Interviewer: The target is glutaredoxin, a small redox protein, and the binder is a nanobody, numbered sequentially rather than by an antibody scheme.

Target sequence: MPERLIKLYQAEWCSYCRRVRMKLAELGVPYITVNVPDEKPMREDLFNISGQRGIPTLVDGDVVIADDDDAIIAYLEGRFAKVPAAGSFNEICTD

Starting nanobody: QVQLQESGGGLVQPGGSLRLSCAASGTSISSSNLGWYRQAPGKERELVASIFGDDFIYYAESVEGRFTISRDNVKNTLYLQMNSLKPEDTAMYYCRDFNRGSWGQGTQVTVSS

A model of the two together, with the target as the first chain:
């Protein structure tokens, strides 16, 4: 059966977005990254979904959390909490 | 547009209680993602408590056990009951609608002897 995936509107350079991506990884949550244009006025798709152009913005079905990394992280911890993935990562990726 | 109006702030002694209210218009709080932030002078705003879509509630560690967030769907109003107040709770308190990123104007809470 298909599962609905979380969408994260974000940019790789944005440190607040990185906080959210790291939390998703810690919790082991699969998600879709929606990379927005660097220029805020050009973020039309984000505006159509949330009524604003700030990032990070999370969409999980009917739940939209706009431009608020702290609120997104609180939501993710509660919705997907009790998986201690972060305590398992002591290795640095070395290639 | 979403409009949010906070009230209920004031001056209170340590150990006292206040109940903050946030009256909302332009959105229904029954299924909204809402929360309370605070900002002390010279500091960044911090998330204090929130309710997410499925009545999923978050509290910051510094306030857990002392503050209670709730909503009244009939009055379309978000509340923050603050008990056992401490001087470090002194701040401007804001409500926010996370769905659109809307902020209220804020209400001042001052805890001092």
């Amino acid at each position: 059966m298909p599962e609905r995936l979380i969408k994260l509107y974000q940019a790789e350079w944005c440190s607040y977005c990185r906080r959210v991506r790291m939390k998703l990884a810690e919790l082991g949550v699969p998600y879709i990254t929606v990379n927005v244009p660097d220029e805020k006025p050009m973020r039309e798709d984000l505006f159509n979904i949330s009524g604003q152009r700030g990032i990070p913005t999370l969409v999980d079905g009917d739940v939209v959390i706009a431009d608020d990394d702290d609120a997104i992280i609180a939501y993710l911890e509660g919705r997907f909490a009790k998986v201690p993935a972060a305590g398992s990562f002591n290795e640095i990726c070395t290639d | 547009q979403v409009q949010l109006q906070e009230s209920g702030g004031g001056l209170v002694q340590p150990g006292g209680s206040l109940r903050l209210s946030c009256a909302a218009s332009g959105t229904s709080i029954s299924s909204s993602n809402l929360g309370w932030y605070r900002q002390a002078p010279g500091k960044e705003r911090e998330l204090v408590a929130s309710i997410f879509g499925d009545d999923f509630i978050y509290y910051a560690e510094s306030v857990e056990g002392r503050f209670t967030i709730s909503r009244d769907n009939v009055k379309n109003t978000l509340y923050l009951q603050m008990n056992s107040l401490k001087p470090e709770d002194t701040a401007m308190y804001y409500c926010r609608d996370f769905n659109r990123g809307s902020w209220g104007q804020g209400t001042q809470v001052t805890v001092s002897s």

Where is the site?

Designer: It runs from the target's D62 along a strand, V63 to A66, through a loop and up a helix, D70 to R79, with S50 nearby. All structures and outcomes here come from a prediction model, so real binding may differ.

Interviewer: The starting design is our template, the best so far. What does F52Y/Y58T/N99D/R100K do to its CDR2 and CDR3?

Designer: The template has no reliable placement on the target, so the old residues have no known partners. The variant ranks lower and is just as unsettled.

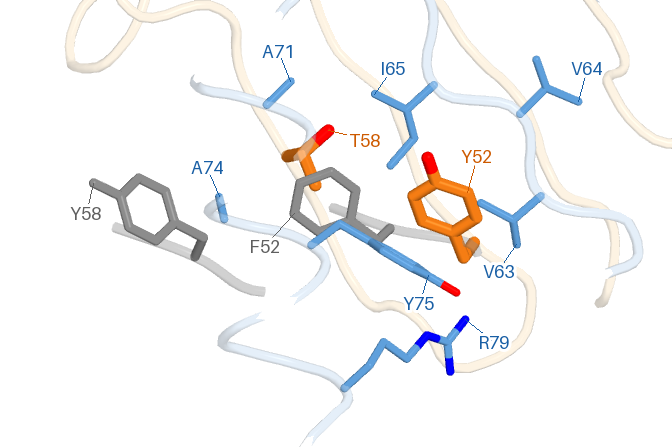
Binder swaps F52Y/Y58T, old side chains gray and new ones orange, with target residues including I65, A74 and Y75 in blue. Dashes in these pictures mark polar contacts in a single prediction; the discussion ignores those that don't recur across predictions.

Interviewer: And Y58V/N99W, in the same loops?

Designer: The ranking is about level. Trading bulk between the loops still yields no dependable pose.

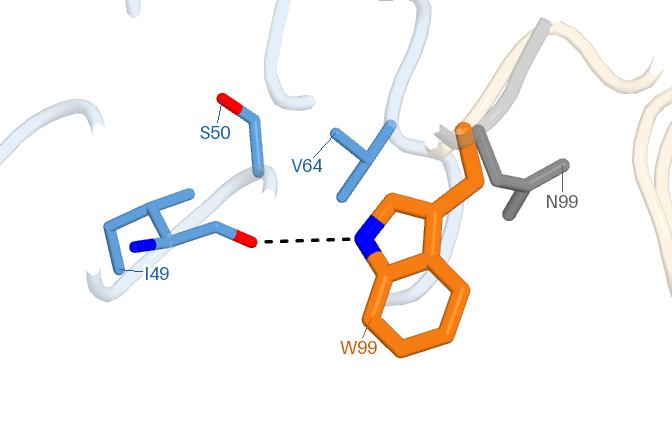
N99W with target I49, S50 and V64.

Interviewer: What about I57T alone, making CDR2 more polar?

Designer: It ranks lower, with no trustworthy contacts to explain why.

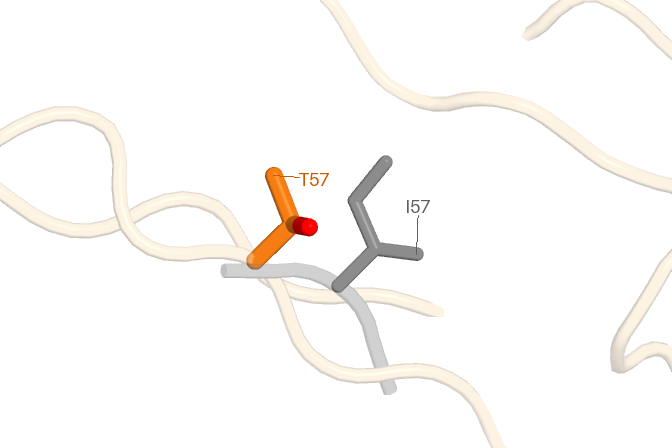
I57T, with no target residue close enough to draw.

Interviewer: R96Y/F98Y/N99S/R100I removes both arginines from CDR3.

Designer: That ranks lower too. The placement stays uncertain, and no single swap can be blamed.

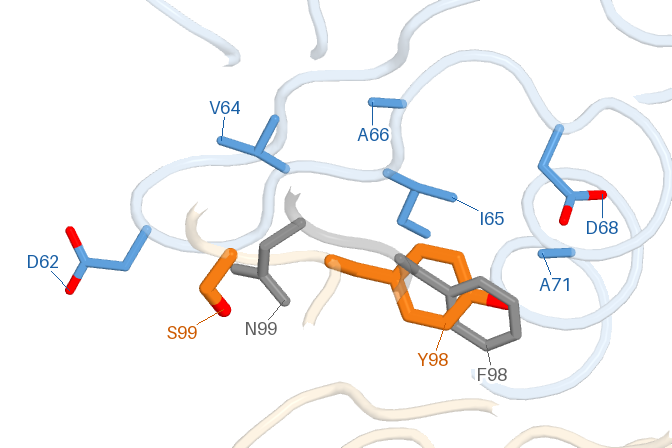
F98Y/N99S with target V64, A66, D68 and A71.

Interviewer: How about N33L/F52A/R100N/G101L, across all three CDRs?

Designer: The variant falls below the template, again without a settled position.

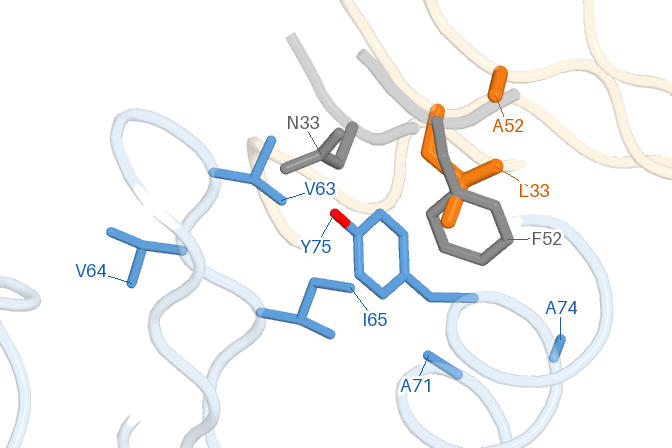
F52A/N33L with target V63, I65 and Y75.

Interviewer: F52L/Y58G/R96E/R100G strips out two rings and reverses a charge.

Designer: It is predicted to bind more weakly, and the model still cannot place it.

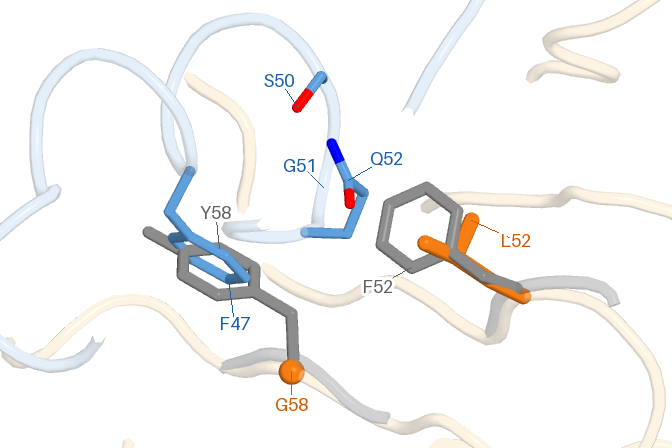
F52L/Y58G with target F47, S50 and Q52, the old binder laid onto the new pose.

Interviewer: What comes of F56L, in CDR2?

Designer: F56 has no assignable partners. The variant ranks higher and becomes the template. A convincing pose appears, with L56 against the target's Y75, G78 and R79. Glycine leaves a shallow opening on that helix, which may suit an aliphatic chain better than a rigid ring.

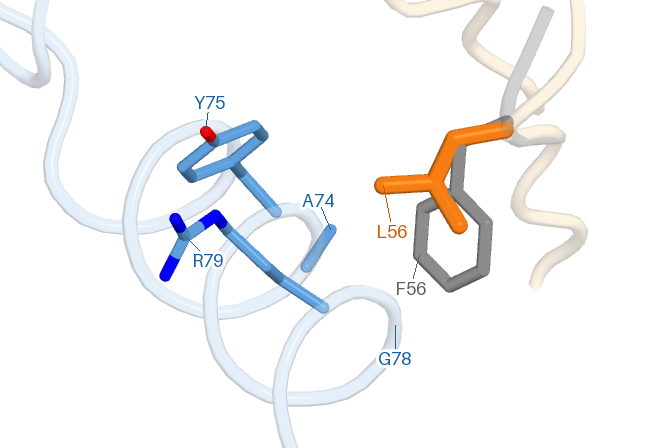
F56L with target A74, Y75, G78 and R79.

Interviewer: On that template, what about R100Y?

Designer: The binder's R100 rests on target S50 and G51 and hydrogen-bonds to the S50 backbone. Predicted binding is essentially unchanged, so R100 stays. Tyrosine only grazes S50, Q52 and A66, which suggests the lost bond contributes little.

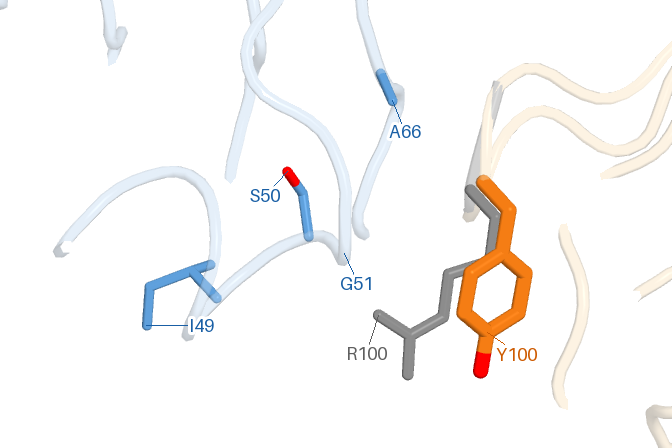
R100Y with target S50, G51 and A66.

Interviewer: And S50G/G101N, at the binder's own position 50 and in CDR3?

Designer: Its S50 makes no lasting contact, and G101 brushes target A66. The pair ranks far lower, and the pose is lost. Such faint contacts don't explain that, though removing or adding a glycine could alter the backbone's shape.

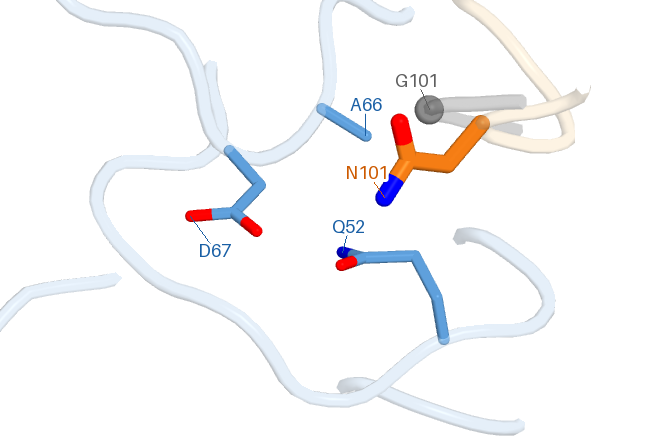
G101N with target Q52, A66 and D67.

Interviewer: What happens with R96F?

Designer: R96 lies against target D68, forms a salt bridge with it and hydrogen-bonds to the D67 backbone. Predicted binding is much weaker, with no reliable pose. Phenylalanine offers neither a charge nor a side-chain donor, so this acidic loop probably needs a positive partner.

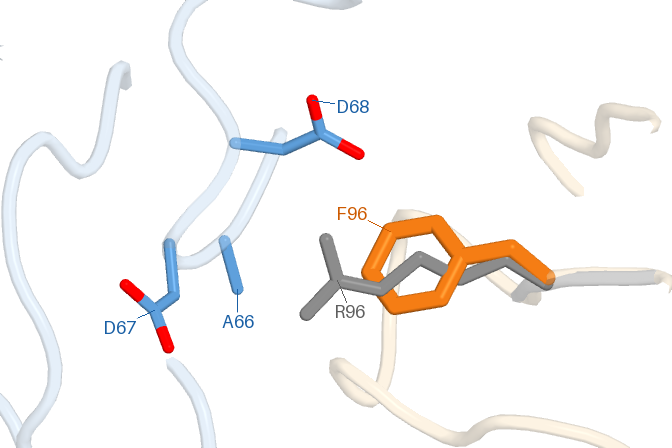
R96F with target A66, D67 and D68, the variant laid onto the template's pose.

Interviewer: Then F52L/R96H/R100S/G101Y?

Designer: F52 nestles among target I65, A71, A74 and Y75, while R96 holds D67 and D68, R100 meets S50 and G51, and G101 skims A66. The set ranks far lower and no longer docks convincingly. A smaller residue at 52 and a mostly neutral histidine at 96 are plausible causes, but neither is isolated.

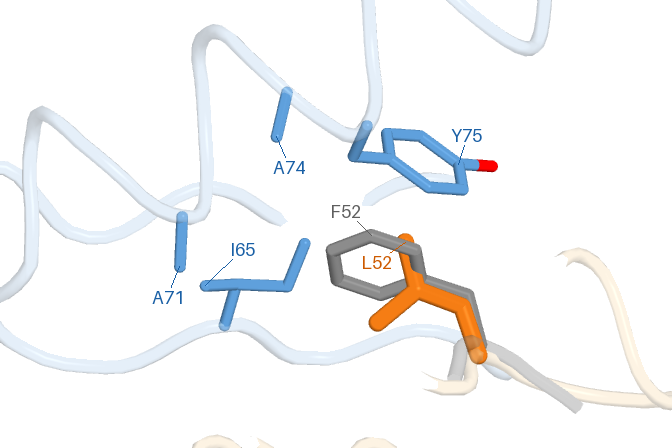
F52L with target I65, A71, A74 and Y75, the variant laid onto the template's pose.

Interviewer: What does N33S/L56M do?

Designer: N33, in CDR1, lightly meets target V63 and V64, and L56 sits on Y75, G78 and R79. This variant is predicted to bind much more tightly and takes over as template. Both positions keep their partners, and the binder's framework L47 now reaches A71. Flexible methionine may fit the helix better, or serine may relieve crowding; the step cannot separate them.

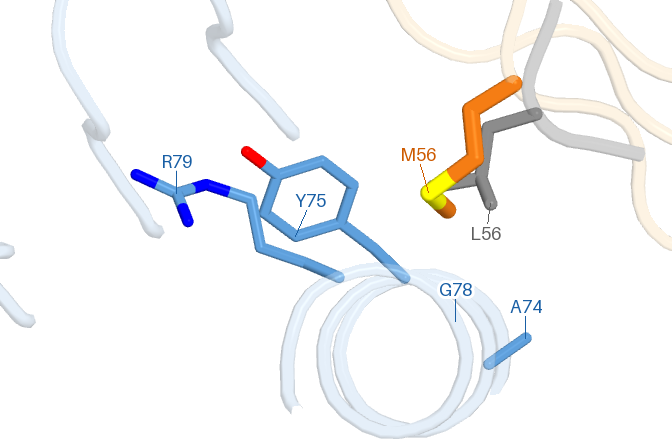
L56M with target A74, Y75, G78 and R79.

Interviewer: And G53L/Y58H/R96K/N99T?

Designer: G53 just reaches target V63, Y58 leans on A74, R96 grips D67 and D68, and N99 skims S50, D62, V64 and A66. The combination ranks higher, and all four swaps enter the template.

L53 covers D62 and V63. H58 keeps A74 and adds contact and a hydrogen bond with E77. K96 retains only the D68 salt bridge, and T99 hydrogen-bonds to the V64 backbone. Elsewhere, the binder's D54 pairs with R79 and L47 gains D70, while close packing is lost between Y37 and D68, F52 and A71, and F98 and I65. The gains presumably outweigh the losses, but the credit belongs to the set.

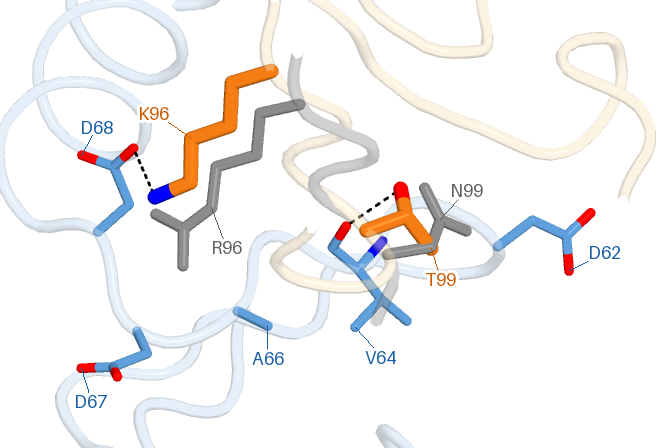
R96K/N99T with target D62, V64, D67 and D68.

Interviewer: What about S50R/F52Y/L53Q/D54N, all in CDR2?

Designer: The binder's S50 grazes target A74, F52 sits on I65, A74 and Y75, L53 covers D62 and V63, and D54 pairs with R79. The result ranks far lower, without a credible pose. Likely contributors are polar groups entering a greasy patch, arginine's bulk and the loss of D54's charge.

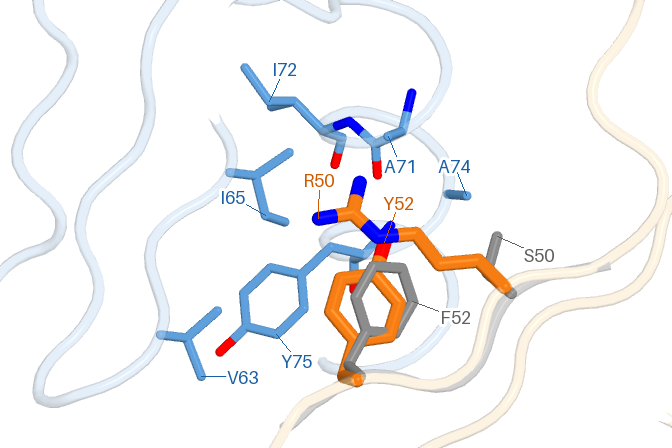
F52Y/S50R with target I65, A71, A74 and Y75, the variant laid onto the template's pose.

Interviewer: How does S33F fare?

Designer: S33 has only a glancing contact with target V63. With phenylalanine, much weaker binding is predicted and the placement becomes unreliable. There is probably too little room beside the strand for a ring.

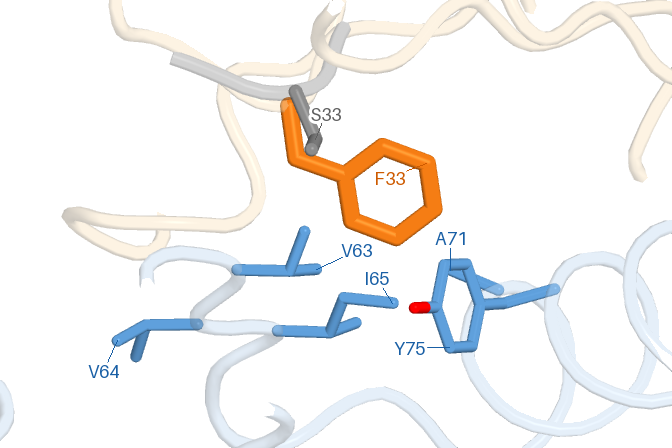
S33F with target V63, V64 and I65, the variant laid onto the template's pose.

Interviewer: And its neighbor, L34M?

Designer: L34 has no persistent contact with the target. The swap ranks about the same and is not kept. Methionine stays clear of the interface too, which probably explains the tie.

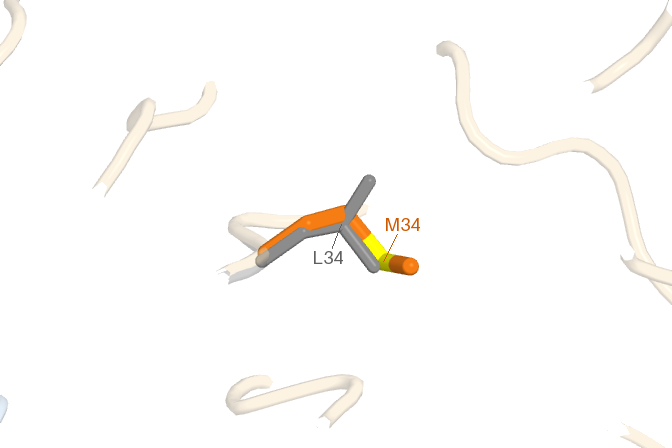
L34M, with no target residue near enough to show.

Interviewer: Which design is best overall?

Designer: The template carrying N33S/G53L/F56M/Y58H/R96K/N99T. It ranks far higher than the start, and its interface is predicted with confidence.

Its sequence: QVQLQESGGGLVQPGGSLRLSCAASGTSISSSSLGWYRQAPGKERELVASIFLDDMIHYAESVEGRFTISRDNVKNTLYLQMNSLKPEDTAMYYCKDFTRGSWGQGTQVTVSS

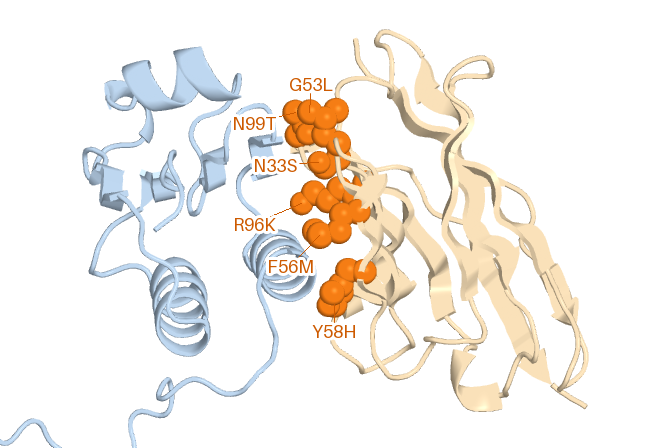
The whole final complex, target pale blue and binder pale orange, with side chains that differ from the start as orange spheres.

Interviewer: So what does this target want from a binder?

Designer: The predictions favor hydrophobic cover for its strand and helix: the binder's F52 on I65, A74 and Y75, L53 by V63, L47 on D70 and A71, and an aliphatic residue at 56, methionine here, over Y75, G78 and R79.

Around that patch they favor matched polar partners. A positive side chain at 96 and a hydrogen bond from framework Y37 meet D68, acidic D54 meets R79, and H58 meets E77. In CDR3, F98 rests on A71 and pairs backbone to backbone with A66, while T99 bonds to the V64 backbone.

They argue against a bulky ring at 33, phenylalanine at 56 and losing the charge at 96. Less certainly, since those swaps come in groups, they discourage replacing the binder's S50, F52 or G101.